# A nanobody against the Xanthomonas lipoprotein carrier protein

The starting design is a nanobody (VHH) modelled on the outer-membrane lipoprotein carrier protein of Xanthomonas axonopodis pv. citri. All structures and binding effects here come from computation, not measurement.

Target: GARQELDTFTRGLKGLDGQFSQRVTDANGRVKETSSGRVALATPRQFRWEYAKPYKQLIVADGKKVWVFDPDLEQVTVRAQGSEEQNSPLVALIDPALLDKKYDVSEEAAPRDGLQWLSLTPKVDTDASFQIASLGFGREGLARMEVVDAVGQRTAIGFSGWKRNPAFAADTFRYTPAKGVDVVGDAQ

Starting binder: QLQLVESGGGLVQAGGSLRLSCTASGSTYYMGWFRQGPGKEREFVAYIYWGDGDTYYADSVKGRFTISRDNAKNTLYLQMNSLKSEDTAVYYCAAYWSLRFPGSIVWGKGTRVTVSS

Structure prediction before any mutation:
Amino acid sequence: GARQELDTFTRGLKGLDGQFSQRVTDANGRVKETSSGRVALATPRQFRWEYAKPYKQLIVADGKKVWVFDPDLEQVTVRAQGSEEQNSPLVALIDPALLDKKYDVSEEAAPRDGLQWLSLTPKVDTDASFQIASLGFGREGLARMEVVDAVGQRTAIGFSGWKRNPAFAADTFRYTPAKGVDVVGDAQ
Amino acid sequence: QLQLVESGGGLVQAGGSLRLSCTASGSTYYMGWFRQGPGKEREFVAYIYWGDGDTYYADSVKGRFTISRDNAKNTLYLQMNSLKSEDTAVYYCAAYWSLRFPGSIVWGKGTRVTVSS
């Protein structure tokens, strides 16, 4: 089932590098945004979301801080990396041992869209960033992620081209503001 | 850090009106109101997309409540008309600082609304 697919995908996993496409719809089904780019993950707590289309944005978690860089604005927002990121569905990949501590995890009874699905519902609702997240597994591992947030907005993410345990460049999970970039927040 | 400051709560008679405000300290992509009545779970009331102004309402408040924004003041409003006793709740402002990252919600501390008969 889907739990076994997750366990297989994450066994011995130290890093992932892949491509993604993303679609955000409101509660009435109207599309608010589509985007695509590159995603990289490294255990225990590092990730990079590199949005290429329709406009560039970079989200980097280096293990201590989360940086959100908007190059068109020449601005970066920074904050301490804390449990808020662990309240994201990414916890299933980055720290699967924590998954059962924070979430009720269940398998969907039937395949859909040719995938086996795992559903995550947060145990601590007052801090939750989402109502439910679903992880869809196919032949190449994690293929889909679907998230319903507190207002009923839906985010659907498709993954492709996974490279397991790649050799990352030294700065993959590090952000250093260039000269002229306005830094907002708790950079210390 | 993005901060949300609510105001405008109070005691009001059934059939009356009240206007809630919420000022955000930074950029948001969409904002909304939730409420939590006595002994109940927090429920959605209304939200608005900051860019295009699209609005959405819970069925229980349609026609009675109006959500709006003032972009220059970075302020969200909820105009509540024809108030009923079941509208008694703590009203929470919420904002999403990123459309793209699903964990981007920030909550206000809430403002209490009491509707008396």

Numbering runs sequentially along each chain, not by an antibody scheme. The binder's Tyr30, Phe34, Phe44, Tyr47 and Tyr96 gather around target Val151. Its second binding loop, CDR2, pairs Asp54 with target Arg30 and Lys32, while its third, CDR3, lies across the target's strands.

## The CDR2 region and CDR3 position 100

Round 1. Predicted affinity after Tyr56Gln stands level with that of the baseline, the best design so far. Binder Tyr56, on the flank of CDR2, hydrogen-bonds to target Asp26 and Arg30 and rests against Asp26 and Asn28. Glutamine only hydrogen-bonds to Asn28, but binder Asp52 gains a salt bridge to target Arg30, which may compensate. The swap is not kept.

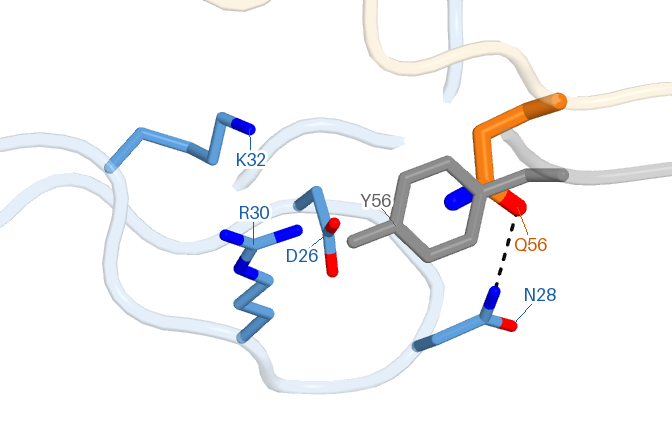
Tyr56Gln, with the old side chain in gray, the new one in orange, and target Asp26, Asn28, Arg30 and Lys32 in blue. Dashes in these pictures mark polar contacts in a single prediction; the description keeps to bonds found in a majority of the models.

Round 2. When Tyr56Glu is introduced, the modelled complex is weaker. Glutamate holds none of the tyrosine's contacts, the binder shifts, and its Tyr30 loses hydrogen bonds to target Asp149 and Gln153. Since the similarly sized glutamine is tolerated, repulsion from target Asp26 is a likely cause. Tyr56 stays.

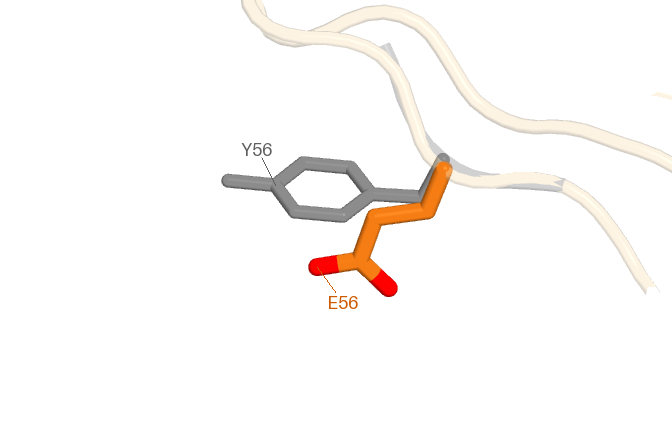
Tyr56Glu, with the old binder overlaid on the new pose and no target residue near enough to draw.

Round 3. Once Tyr49Arg is in the sequence, affinity is expected to be about unchanged. This CDR2 tyrosine lies against target Lys32; arginine instead meets target Leu73 in a shifted pose. Binder Tyr30 loses its hydrogen bonds, perhaps offset by new ones from binder Gln1 to target Ser83 and binder Ser27 to the target's Val78 backbone. The baseline stands.

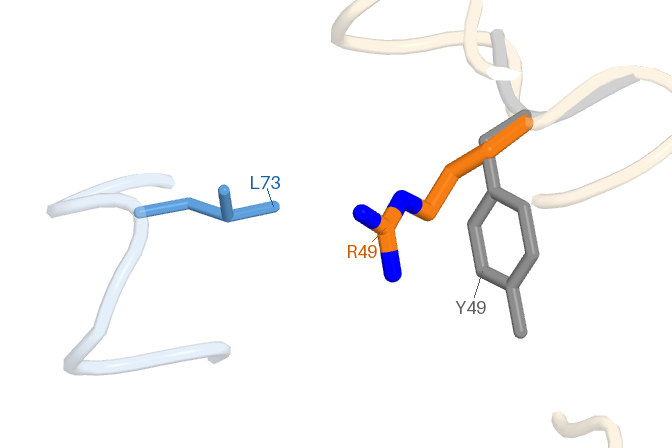
Tyr49Arg beside target Leu73, with the old binder overlaid on the new pose.

Round 4. For binding the target, Arg100Ile is predicted to make the design far inferior to the baseline. In CDR3, Arg100 forms a salt bridge with target Glu33, lies along Tyr51, Tyr55 and Gln57, and hydrogen-bonds to the Tyr55 backbone, while its own backbone bonds to target Gln22. With isoleucine, the binder cannot be placed reliably. A short, branched hydrocarbon presumably lacks the reach and charge this site needs. Arg100 stays.

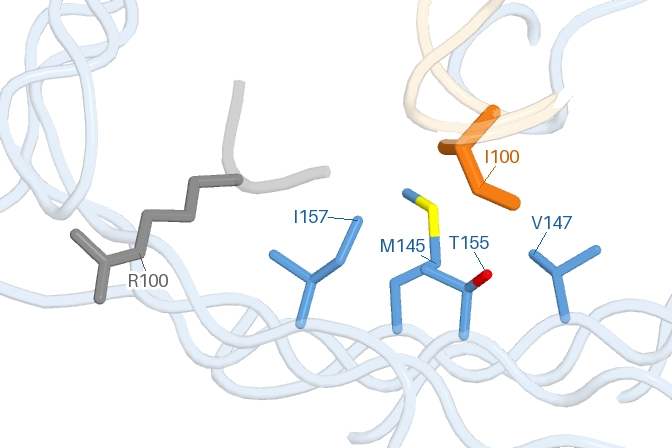
Arg100Ile with target Met145, Val147, Thr155 and Ile157, the old binder overlaid on the new pose.

Round 5. Computed affinity after Tyr47Arg is level with the baseline's. At the base of CDR2, Tyr47 touches target Val151, whereas arginine hydrogen-bonds to target Gln75 as the binder moves. Binder Tyr30 loses its hydrogen bonds and binder Gln1 reaches target Asp125 and Thr126, apparently an even trade. The swap is dropped.

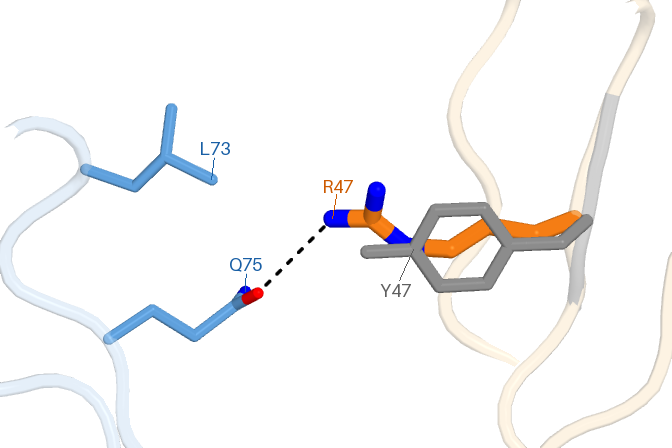
Tyr47Arg with target Leu73 and Gln75, the old binder overlaid on the new pose.

Round 6. With Tyr56His introduced, the predicted complex is about as tight as before. Histidine keeps the tyrosine's packing and hydrogen bond with target Asp26, and bonds to Asn28 in place of Arg30. The position seems to accept neutral hydrogen-bond donors of different shapes. The starting design remains the baseline.

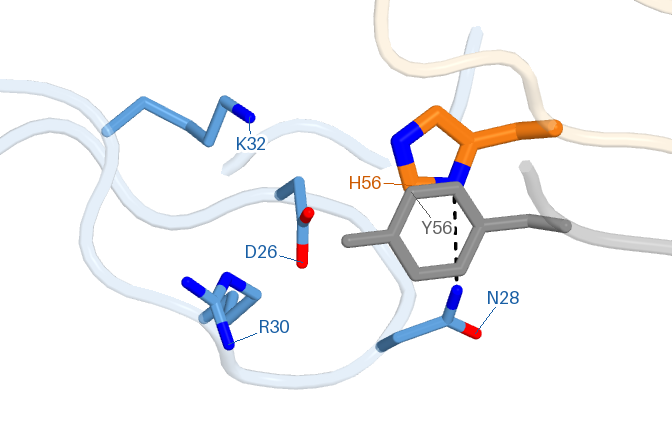
Tyr56His among target Asp26, Asn28, Arg30 and Lys32.

## CDR3 and position 49 around the target's Val151 loop

Round 7. Once Tyr96Gly is in the sequence, predicted affinity is higher. Near the start of CDR3, Tyr96 presses on target Asp149 and Val151 and hydrogen-bonds to the Ala150 backbone; glycine makes no lasting contact. However, binder Ile105 now reaches target Asp149, and binder Pro102 moves from target Val147 to Ile157. Less bulk and a more flexible backbone may let the loop settle better. This becomes the baseline.

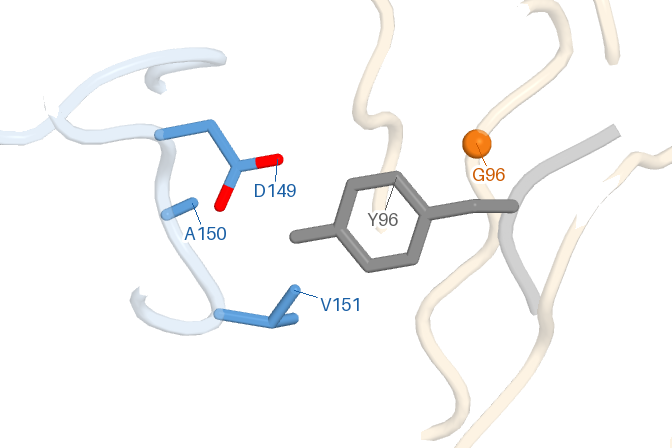
Tyr96Gly beside target Asp149, Ala150 and Val151.

Round 8. In modelled binding, Ile105Ser leaves the design inferior to the new baseline. Late in CDR3, Ile105 spans target Ser129, Asp149, Ala150 and Val151, but serine reaches only Ser129. Binder Tyr30 also lets go of target Gln153. A small polar group probably covers the nonpolar tip of this target loop poorly. Ile105 stays.

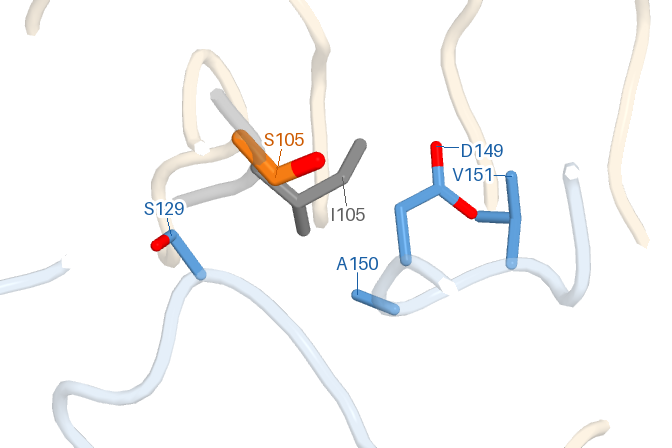
Ile105Ser with target Ser129, Asp149, Ala150 and Val151.

Round 9. Expected affinity after Leu99Thr falls below the baseline's. The CDR3 leucine leans on target Glu33; threonine loses that contact and bonds through its backbone to target Gln153. Binder Tyr30 parts from Gln153, and binder Tyr29 loses a hydrogen bond to target Gln57. Leucine's longer side chain may help hold the loop in place, and it is retained.

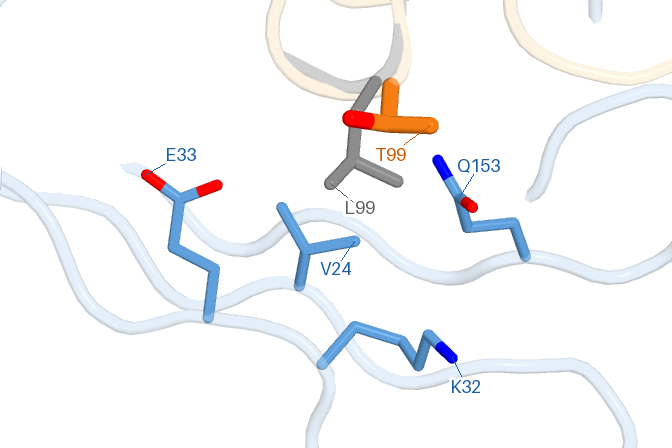
Leu99Thr with target Val24, Lys32, Glu33 and Gln153.

Round 10. When Tyr49Arg is introduced alongside Gly96, the computed complex is weaker. In this baseline Tyr49 both touches target Lys32 and hydrogen-bonds to Gln153. Arginine again ends up at target Leu73 in a shifted pose, and binder Tyr30 loses contacts with target Asp149 and Val151. The tyrosine now has more to give up, which may explain the difference from round 3. Tyr49 stays.

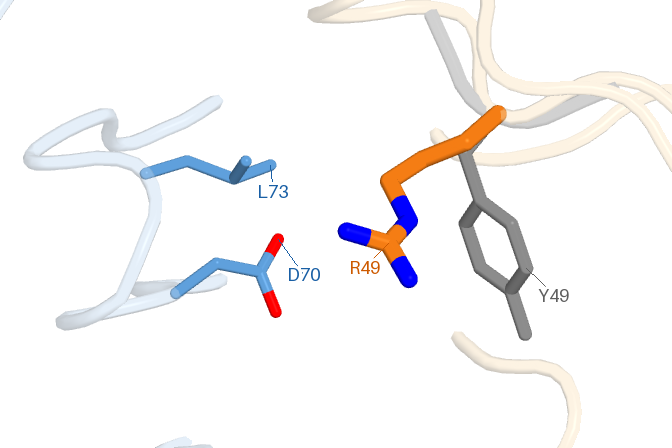
Tyr49Arg with target Asp70 and Leu73, the old binder overlaid on the new pose.

Round 11. With Gly103Asn in the sequence, affinity is predicted to be higher. This CDR3 glycine offers only a backbone hydrogen bond to target Ser129. Asparagine bonds to Ser129 and the backbone of target Asn87, and fits against Ser129 and Phe130. Its amide appears to fill unused space within reach of polar partners. The swap joins Gly96 in the baseline.

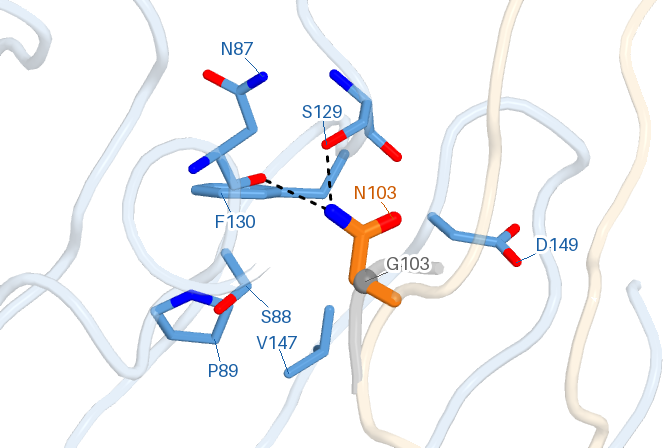
Gly103Asn among target residues including Asn87, Ser129 and Phe130.

## CDR2 and CDR1

Round 12. In predicted binding, Trp50Ile makes the design slightly superior to the baseline. Neither side chain at this CDR2 position keeps a steady hold on the target, so the contacts do not explain the small gain. Ile50 is carried forward.

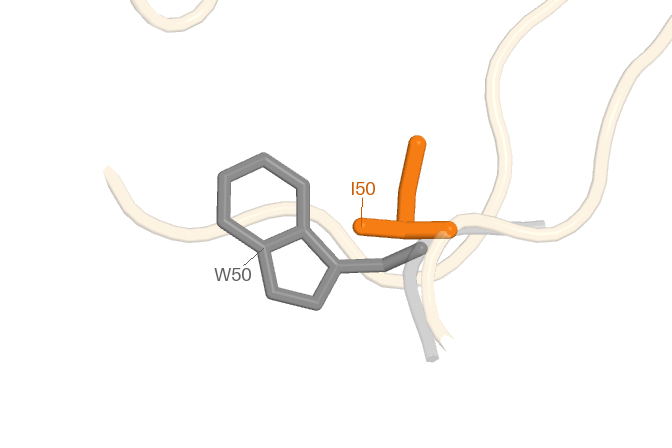
Trp50Ile, with no target residue near enough to draw.

Round 13. Modelled affinity after Tyr47Val stands above the baseline's. Valine touches target Val151 as tyrosine does, and binder Phe44 regains its contact with Val151, although binder Asn103 loses its bond to the target's Asn87 backbone. A compact hydrophobic side chain may leave Phe44 room while preserving the packing that arginine gives up. Val47 enters the baseline.

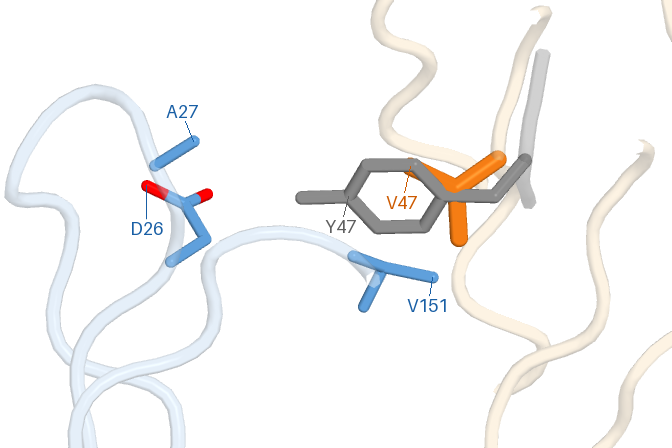
Tyr47Val with target Asp26, Ala27 and Val151.

Round 14. When Tyr30Gln is introduced, the complex is expected to be weaker. In CDR1, Tyr30 hydrogen-bonds to target Asp149 and Gln153 and lies against Val151 and Gln153. Glutamine keeps only the bond to Gln153. Binder Phe44 also leaves Val151, and binder Tyr56 leaves target Asp26. The amide seems unable to replace both ring and hydroxyl, so Tyr30 stays.

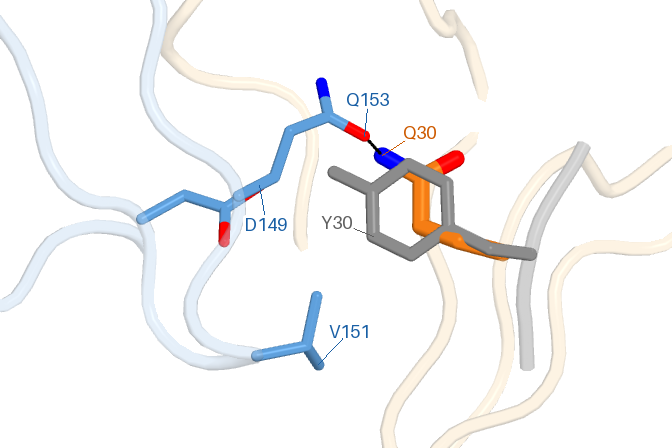
Tyr30Gln with target Asp149, Val151 and Gln153.

## The whole interface

The best design comes from round 13 and carries Tyr47Val, Trp50Ile, Tyr96Gly and Gly103Asn. It is predicted to bind far better than the start, with a confidently modelled interface.

Final binder: QLQLVESGGGLVQAGGSLRLSCTASGSTYYMGWFRQGPGKEREFVAVIYIGDGDTYYADSVKGRFTISRDNAKNTLYLQMNSLKSEDTAVYYCAAGWSLRFPNSIVWGKGTRVTVSS

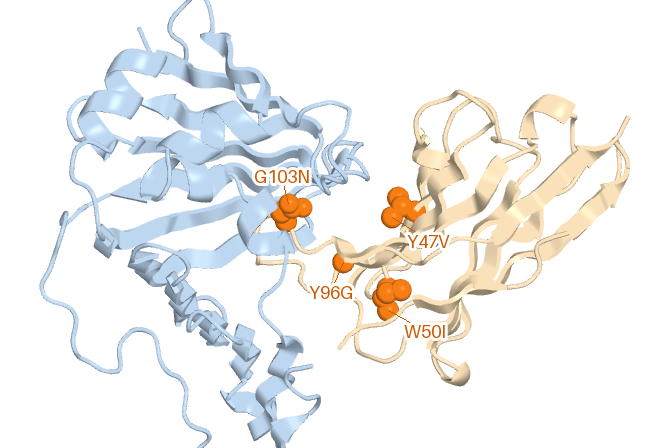
The final complex, with the target in pale blue, the binder in pale orange and the changed side chains as orange spheres.

The predictions favor a long, positively charged side chain at binder position 100, where arginine meets target Glu33. Around target Val151 they favor well-fitted hydrophobic cover from binder Tyr30, Phe34, Phe44 and a compact Val47, with Tyr30 also bonding to target Asp149 and Gln153. In CDR3 they prefer glycine to tyrosine at 96, nonpolar bulk at 99 and 105, and asparagine at 103 against target Ser129 and Phe130. In the CDR2 region they favor tyrosine at 49 and, slightly, isoleucine at 50, while 56 accepts tyrosine, histidine or glutamine.

The predictions argue against isoleucine at binder position 100, a negative charge at 56 beside target Asp26, small polar residues at 99 or 105, glutamine at 30, and arginine at 49 once Gly96 is present.